# A helix, a strand and a loop: designing against acyl-CoA hydrolase

A methionine on one helix of acyl-CoA hydrolase offers its flexible, greasy side chain to an incoming binder. Nearby lie a valine-rich strand with accessible backbone groups and a polar loop. We followed a 71-residue minibinder that met this surface with its third and fourth helices.

Target sequence: MNAPASSPIPAVPKSRAETTFRFLAEPTSVNFGGKVHGGALMKWIDETAYACAAMWSGRYAVTVSVGNIRFRRPILVGNLVDLRARVVTTGRTSMHIHISVHAGDPKVGELEQTTDCLMVFVAVDEKGQPTPVPSFVPETEEEKRLASPDI

Starting binder: RELREILREVLKGYKLSEEAKKEVEKLIEKVKDNSNKEELALEFYRLAKRFGDRDIYDIYLEGIFQYPMER

Folding the sequences together gives this model.
């Protein structure tokens, strides 16, 4: 095997640092009060964040932790739900991903933030061992704000 | 509540095979609030693969979503 001594991790476009899911909240996702139950929302958040982590790393990724979760308001049946996941910082094998959930009545055209949180994922290889990910470098003021605990 | 207690409660909502439940219970009983979360996540992931049952990993996932909400 005569591969070069170092093959740099290919640069990844910043468009791959963000993933968005958008759909209508259907009756199968709700409790008896007509609100989306926490288990469904949790799975939507994890799936969106996983897709973001996988697109960034090119690897399967395992959810490690969830922090700074804030529930501002419930999501109702018929709401348009918009989940936006963004890589905000990286370690050697880890990805810190911010997830923002907006929802609202699509007939009025304005969605309000219902939830946000930070999640940590670790990329793994075929053996389930942590493996390196491309570095994310915050460049815009928004990116720096999302990466900073003071904002 | 401690993460171990949260995971015990979450487990009650799932129906696992008898063998899987025993292994998940053993793992949960080792959990501490200062446990390395990466190692825990990987242990749950590997059990889920071993039993072919993603519900095992979902137990961990629900736990880590609830834990920050209680702090």
């Amino acid at each position: 095997m005569n591969a070069p001594a170092s093959s740099p991790i290919p640069a990844v476009p910043k468009s791959r640092a963000e993933t968005t899911f958008r759909f209508l909240a259907e009756p199968t996702s709700v409790n008896f009060g007509g609100k989306v139950h926490g288990g469904a929302l949790m799975k939507w958040i994890d799936e969106t964040a996983y897709a973001c982590a996988a697109m960034w790393s090119g690897r399967y990724a395992v959810t490690v932790s969830v922090g700074n979760i804030r529930f501002r308001r419930p999501i109702l049946v018929g709401n348009l739900v918009d989940l936006r996941a963004r890589v905000v910082t990286t370690g050697r094998t880890s990805m810190h991903i911010h997830i923002s959930v907006h929802a609202g009545d699509p007939k009025v055209g304005e969605l309000e933030q219902t939830t946000d949180c930070l999640m940590v994922f670790v990329a793994v290889d075929e053996k389930g061992q942590p493996t390196p990910v491309p570095s994310f470098v915050p460049e815009t003021e928004e990116e720096k704000r999302l990466a900073s605990p003071d904002i | 509540r401690e993460l171990r207690e949260i995971l015990r409660e979450v487990l009650k909502g799932y129906k696992l095979s008898e063998e899987a439940k025993k292994e998940v219970e053993k793992l949960i009983e080792k959990v501490k609030d200062n446990s390395n979360k990466e190692e825990l996540a990987l242990e749950f992931y590997r059990l889920a693969k071993r039993f072919g049952d993603r519900d095992i990993y979902d137990i961990y996932l629900e736990g880590i979503f609830q834990y920050p909400m209680e702090r």

All structures and binding outcomes here are computational predictions, and none was measured. A script chose the substitutions, always in the binder, and each variant was compared with the working design, the best one up to that point.

## The loop and the strand edge

The first variant was Leu42→Tyr/Arg46→Trp. The binder's Leu42 had rested against target Val62 and Pro130, while Arg46 hydrogen-bonded to the backbone of target Gly128. The modelled interface deteriorated sharply, and the starting design stayed. No reliable binding pose emerged, perhaps because two added aromatic rings crowded the loop.

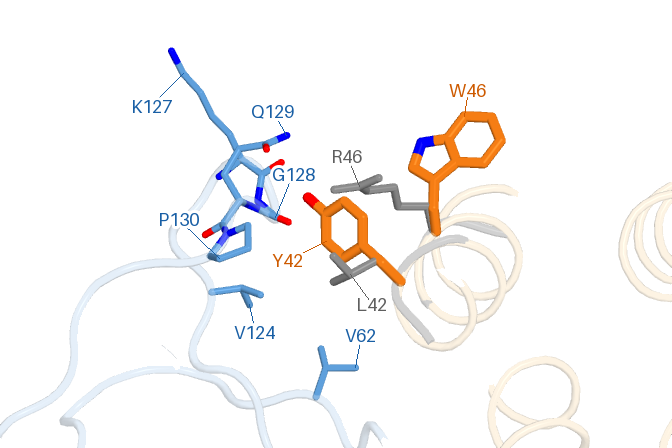
Leu42→Tyr/Arg46→Trp laid onto the earlier pose near target Val62, Gly128 and Pro130, with old side chains gray, new ones orange and target residues blue. Here and below, any dashes link polar atoms that lie close in one sampled model; only those that persist from model to model count as bonds in the text.

Met69→Ile changed a residue near the binder's C-terminus that had no consistent contact with the target. This improved the modelled interface and became the working design. The isoleucine lay against target Ser65, and its backbone hydrogen-bonded with that of target Val66 and Asn68. The gain probably came from engaging a previously loose end of the binder.

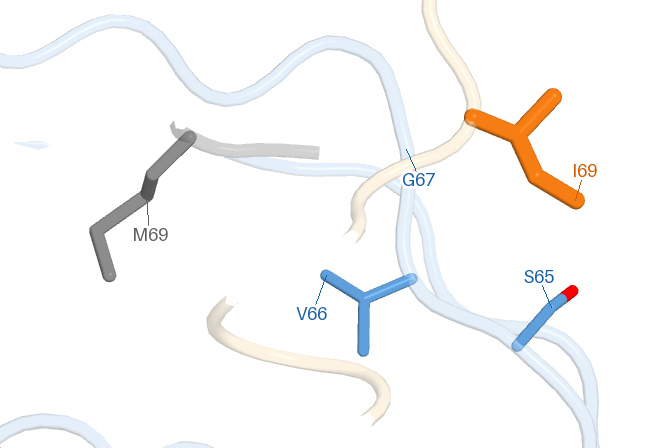
Met69→Ile beside target Ser65, Val66 and Gly67, with the old binder laid onto the new pose.

In Lys49→Asn/Ile64→Thr, the lysine had reached the backbone of target Glu126, and the isoleucine had covered target Ser65 and Val66. A steep deterioration in the modelled interface ruled the pair out. The binder had no dependable placement. Asparagine may be too short for the loop, or threonine too polar for the strand.

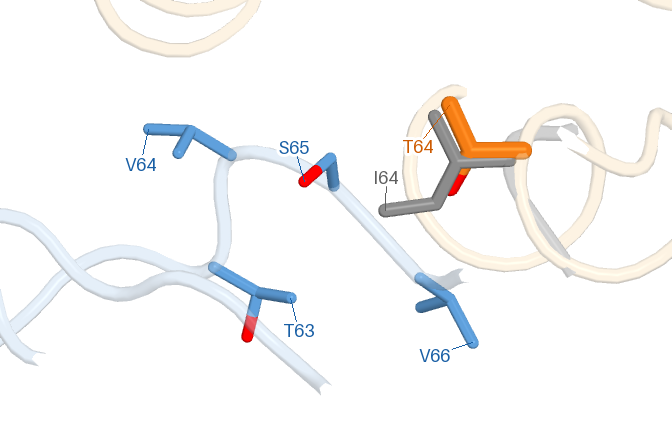
Ile64→Thr near target Val64, Ser65 and Val66.

Arg46→Tyr/Lys49→Arg replaced two residues that hydrogen-bonded to the target loop, Arg46 at Gly128 and Gln129, and Lys49 at Glu126. The modelled interface improved, and both substitutions were kept. Tyr46 retained the bond to the Gly128 backbone and also leaned on that residue, while Arg49 retained the Glu126 bond. Glycine leaves its backbone uncovered, which may suit a flat ring, though the two changes were not separated here.

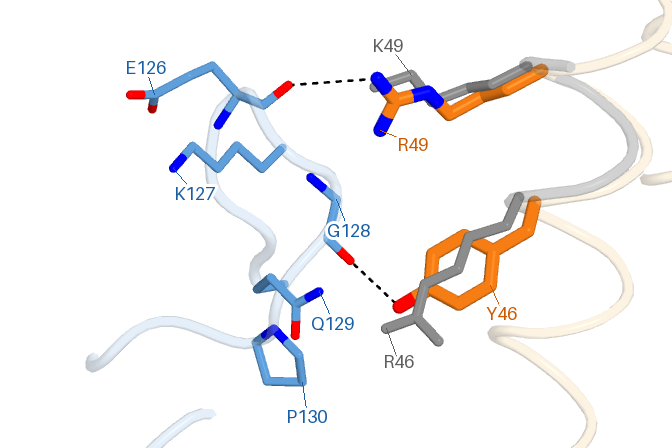
Arg46→Tyr/Lys49→Arg along target Glu126, Lys127, Gly128 and Gln129.

## Around the target's Met42

Next came Leu61→Phe/Glu70→Val. The binder's Leu61 had sat among target Met42, Asp46 and Thr63, whereas Glu70 only grazed target Asn68. The modelled interface fared much worse, so the variant was dropped. With no trustworthy pose to inspect, one plausible explanation is that a rigid ring did not fit between the target's helix and strand.

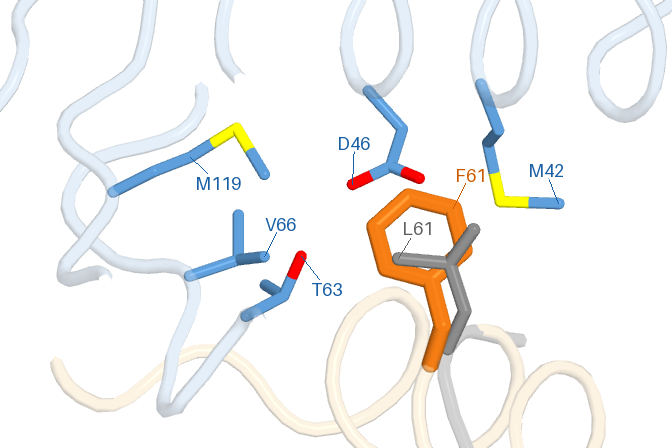
Leu61→Phe among target Met42, Asp46 and Thr63.

Glu43→Lys/Leu61→Thr/Pro68→Ala changed that same leucine, a glutamate with no steady target contact, and a proline that touched target Ile69. The trio improved the modelled interface and was carried forward. Lys43 stayed clear of the target, Thr61 only brushed target Asp46 and Thr63, and Ala68 met target Val66 and Ile69.

Elsewhere, the binder's Phe65 gained target Asp46 and its Ile69 reached target Phe71. Binder Asp58 lost its salt bridge to target Lys43, Glu62 left target Met42, and Ile69 gave up its backbone bond to target Val66. A smaller residue at 61 and the removal of a helix-disrupting proline may have let the fourth helix settle differently, but neither can claim the credit alone.

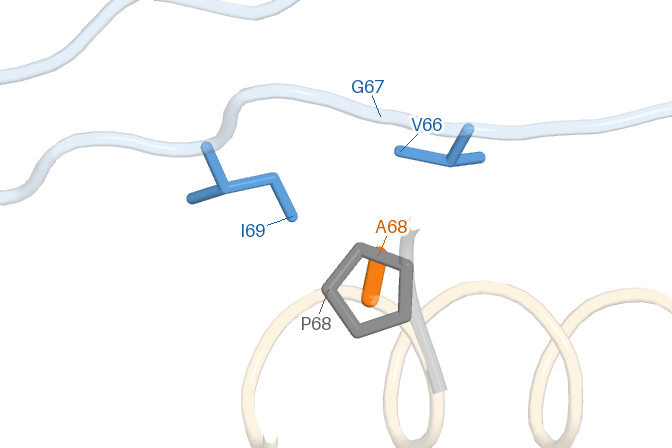
Pro68→Ala next to target Val66, Gly67 and Ile69.

Phe65→Met altered a ring surrounded by target Met42, Ile45, Asp46, Val66, Ile69 and Met119. The modelled interface deteriorated badly, and phenylalanine stayed. Methionine lost touch with target Ile45 and Ile69, a loss that new contacts from binder Lys37 and Arg49 did not make up for. This largely hydrophobic pocket seems to need the breadth of a ring.

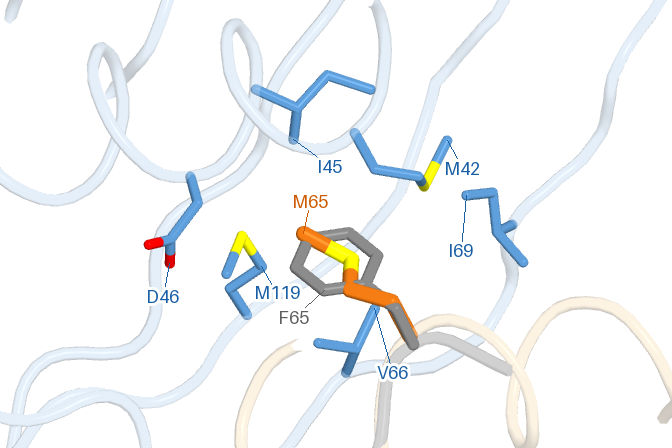
Phe65→Met among target Met42, Ile45, Val66, Ile69 and Met119.

Glu38→Val/Phe65→Met repeated that substitution and also replaced a glutamate lying against target Val64 and Val122. The modelled interface deteriorated, though less severely, and the working design stood. Val38 touched the same valines, and Met65 again missed target Ile45 and Ile69. A nonpolar residue at 38 may have softened the damage, but it was never tried alone.

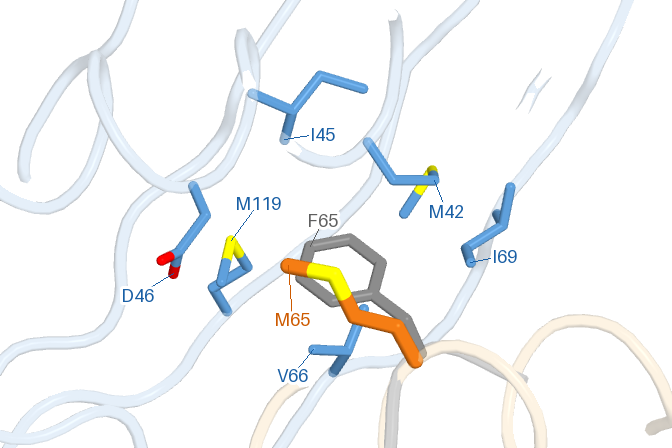
Phe65→Met, from the variant that also carried Glu38→Val, near target Met42, Ile45 and Ile69.

## Across the valine-rich strand

Ala41→Ile/Tyr60→Asp/Ala68→Tyr involved three residues facing the strand. The binder's Ala41 and Tyr60 both touched target Val64, the tyrosine also hydrogen-bonding to its backbone, and Ala68 touched target Val66 and Ile69. The result was a far poorer modelled interface, which was not pursued. No convincing pose remained. Enlarging the alanines could have caused clashes, and aspartate could hardly replace the tyrosine's reach or nonpolar surface.

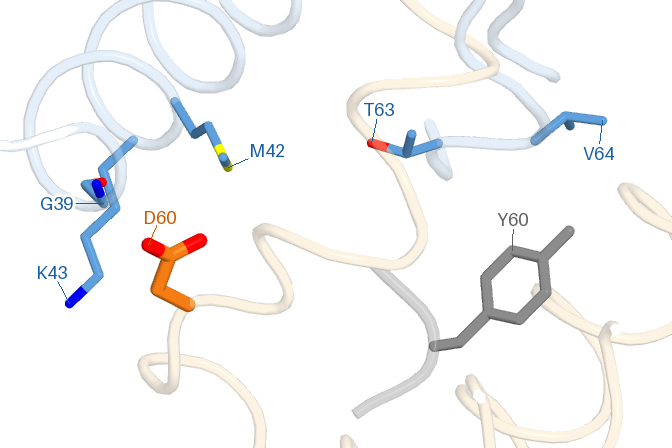
Tyr60→Asp laid onto the earlier pose near target Met42, Thr63 and Val64.

Before Leu42→Ile/Tyr45→Met, the binder's leucine rested on target Pro130 and its tyrosine spanned target Tyr60, Val62 and Val124. With the pair in place, the modelled interface deteriorated markedly, and neither was kept. Ile42 still met Pro130, but Met45 traded Val124 for Gly128. Binder Tyr46 and Arg49 also lost their hydrogen bonds to the loop, suggesting that the original pair helped hold the third helix in position.

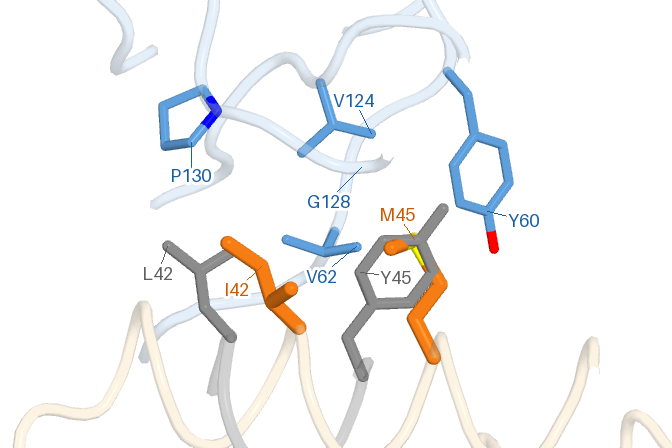
Leu42→Ile/Tyr45→Met against target Tyr60, Val62, Val124 and Pro130.

Tyr57→Gln/Ile64→Met replaced a tyrosine that lay on target Val62 and hydrogen-bonded to target Thr63, along with the isoleucine over target Ser65 and Val66. The modelled interface improved, making this the working design. Gln57 hydrogen-bonded to target Tyr60 instead, and Met64 kept the isoleucine's partners. Binder Thr61 drew closer to target Asp46 and Thr63, and Tyr45 picked up target Gly128. Removing a bulky ring may have allowed a closer fit, although methionine's flexibility could also have contributed.

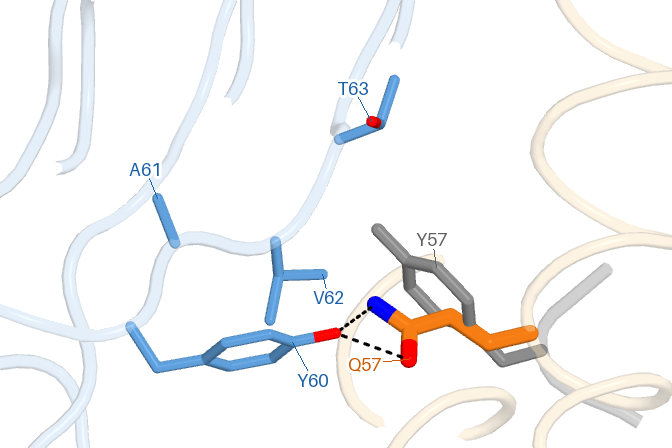
Tyr57→Gln beside target Tyr60, Val62 and Thr63.

## The flanks of the site

Ile69→Leu reshaped a binder side chain that now touched target Met42, Ile69 and Phe71. The modelled interface was essentially unchanged, so isoleucine remained. Leucine met the same residues, suggesting that this patch is indifferent to where the side chain branches.

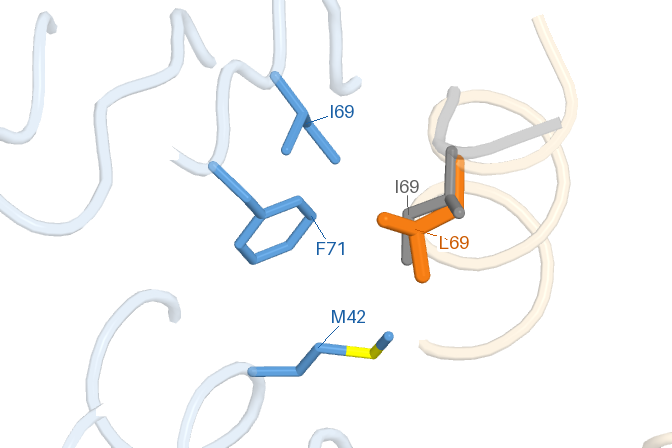
Ile69→Leu facing target Met42, Ile69 and Phe71.

In Lys37→Glu/Glu38→Leu/Met64→Leu, the original lysine skimmed target Val64, the glutamate touched target Val122, and the methionine covered target Ser65 and Val66. The modelled interface suffered heavily, and the variant was set aside. It could not be placed with confidence, and the earlier contacts do not reveal which substitution was responsible.

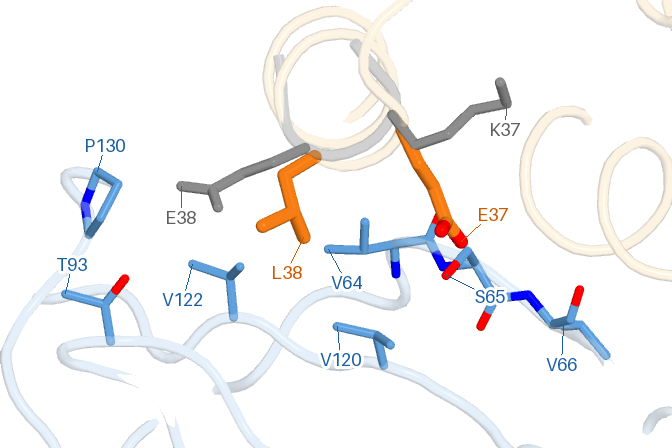
Lys37→Glu/Glu38→Leu laid onto the earlier pose near target Val64, Ser65 and Val122.

Ala41→Met/Tyr45→Ser/Arg54→Ile changed the alanine on target Val64, the tyrosine across target Tyr60, Val62, Val124 and Gly128, and an arginine hydrogen-bonded to target Tyr60. A large deterioration in the modelled interface left the working design in place. There was no credible pose. Serine would leave much of the tyrosine's patch uncovered, and methionine might not fit where alanine had.

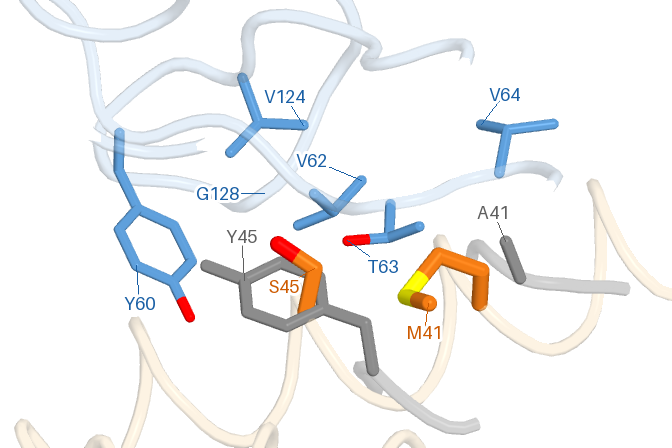
Ala41→Met/Tyr45→Ser near target Tyr60, Val62, Val64 and Val124.

Arg49→Lys restored the starting residue where arginine hydrogen-bonded to the backbone of target Glu126 and Lys127. It made little difference to the modelled interface, and arginine was retained. Lysine only skimmed the loop, and binder Tyr45 lost contact with target Gly128. These hydrogen bonds appear dispensable, which hints that Tyr46 mattered more in the earlier paired gain.

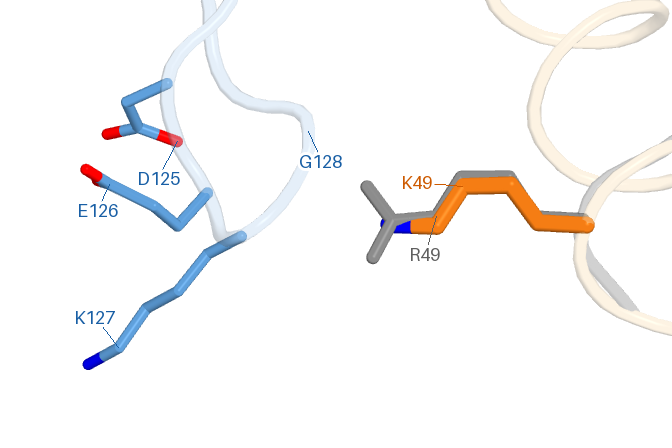
Arg49→Lys beside target Glu126, Lys127 and Gly128.

## The fourth helix and the target's Ile69

Gln66→Leu/Ala68→Met replaced a glutamine just within reach of target Met42 and the alanine against target Val66. The modelled interface deteriorated considerably, and both were discarded. Leu66 did settle on Met42, and Met68 added target Gly67, but binder Phe65 lost target Asp46. The extra bulk may have nudged the ring within its pocket, so added contacts need not mean a better fit.

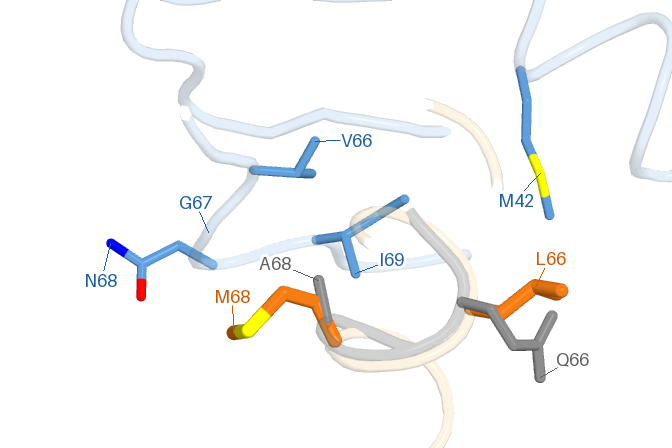
Gln66→Leu/Ala68→Met near target Met42, Val66 and Gly67.

Arg54→Ala/Ile69→Tyr changed the arginine bonded to target Tyr60 and the isoleucine on target Met42, Ile69 and Phe71. The modelled interface held about level, and the working design was not replaced. Ala54 had no steady contact, and Tyr69 touched only Phe71. Both positions seem tolerant, unless opposing effects cancelled.

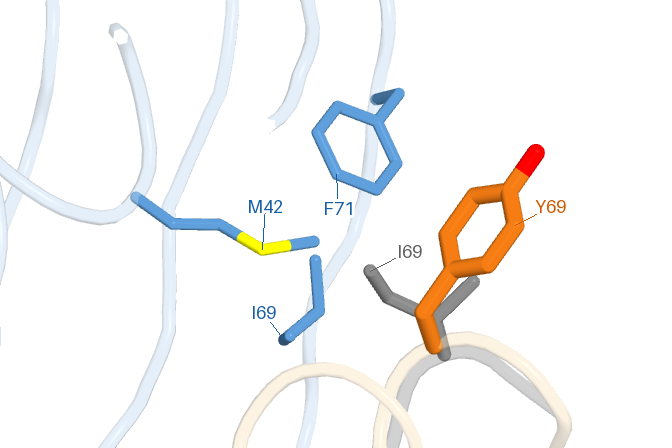
Ile69→Tyr near target Met42, Ile69 and Phe71.

Glu38→Gln/Phe65→Ala/Ala68→Leu altered the glutamate on target Val122, the ring in the pocket by target Met42, and the alanine on target Val66. The modelled interface deteriorated steeply, and the variant was rejected. No reliable pose was found. Emptying the pocket is the likeliest cause, given the cost of methionine there, though a larger residue at 68 may have added to it.

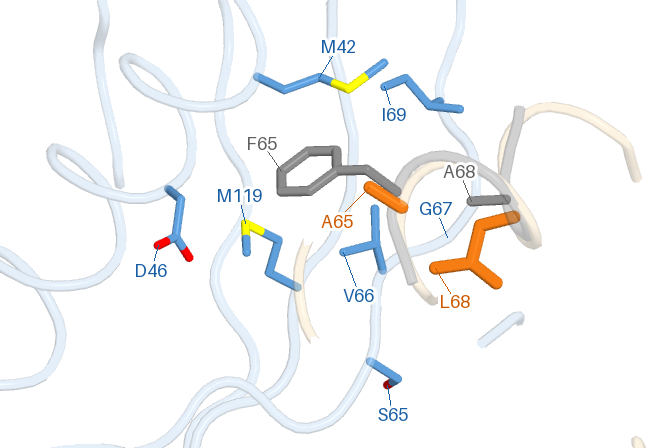
Phe65→Ala/Ala68→Leu laid onto the earlier pose near target Met42, Val66, Ile69 and Met119.

## The whole interface

The best design was the one reached with Tyr57→Gln/Ile64→Met, which also carried Glu43→Lys, Arg46→Tyr, Lys49→Arg, Leu61→Thr, Pro68→Ala and Met69→Ile. Its modelled interface was far better than the starting one, and its pose was predicted with confidence.

Final binder: RELREILREVLKGYKLSEEAKKEVEKLIEKVKDNSNKEELALKFYYLARRFGDRDIQDIYTEGMFQYAIER

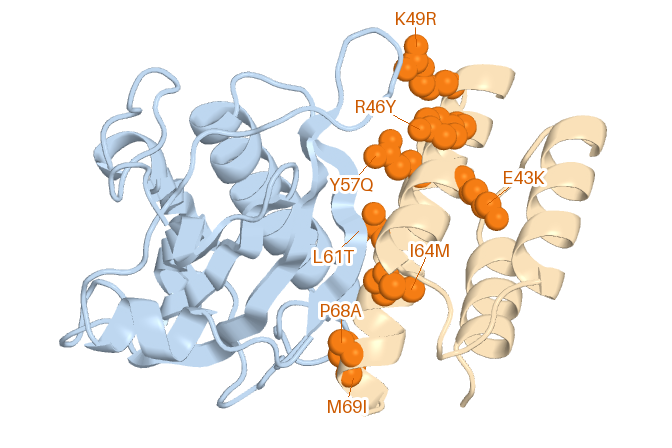
The final complex, with the target pale blue, the binder pale orange and side chains that differ from the start as orange spheres.

The predictions most clearly favor phenylalanine at binder position 65, filling the pocket lined by target Met42, Ile45, Val66, Ile69 and Met119. With less certainty, because these changed only in combination, they favor Tyr45 across target Tyr60, Val62 and Val124, Leu42 on target Pro130, and tyrosines at 46 and 60 that pair packing with hydrogen bonds to the target's backbone.

Around these, the models prefer small residues at binder positions 41, 61 and 68, glutamine at 57 together with methionine at 64, and isoleucine or leucine at 69. Positions 49 and 54 appear more forgiving. The predictions argue against shrinking the aromatic residues at 45, 60 and 65, and against adding bulk where the binder's helices already lie close to the target.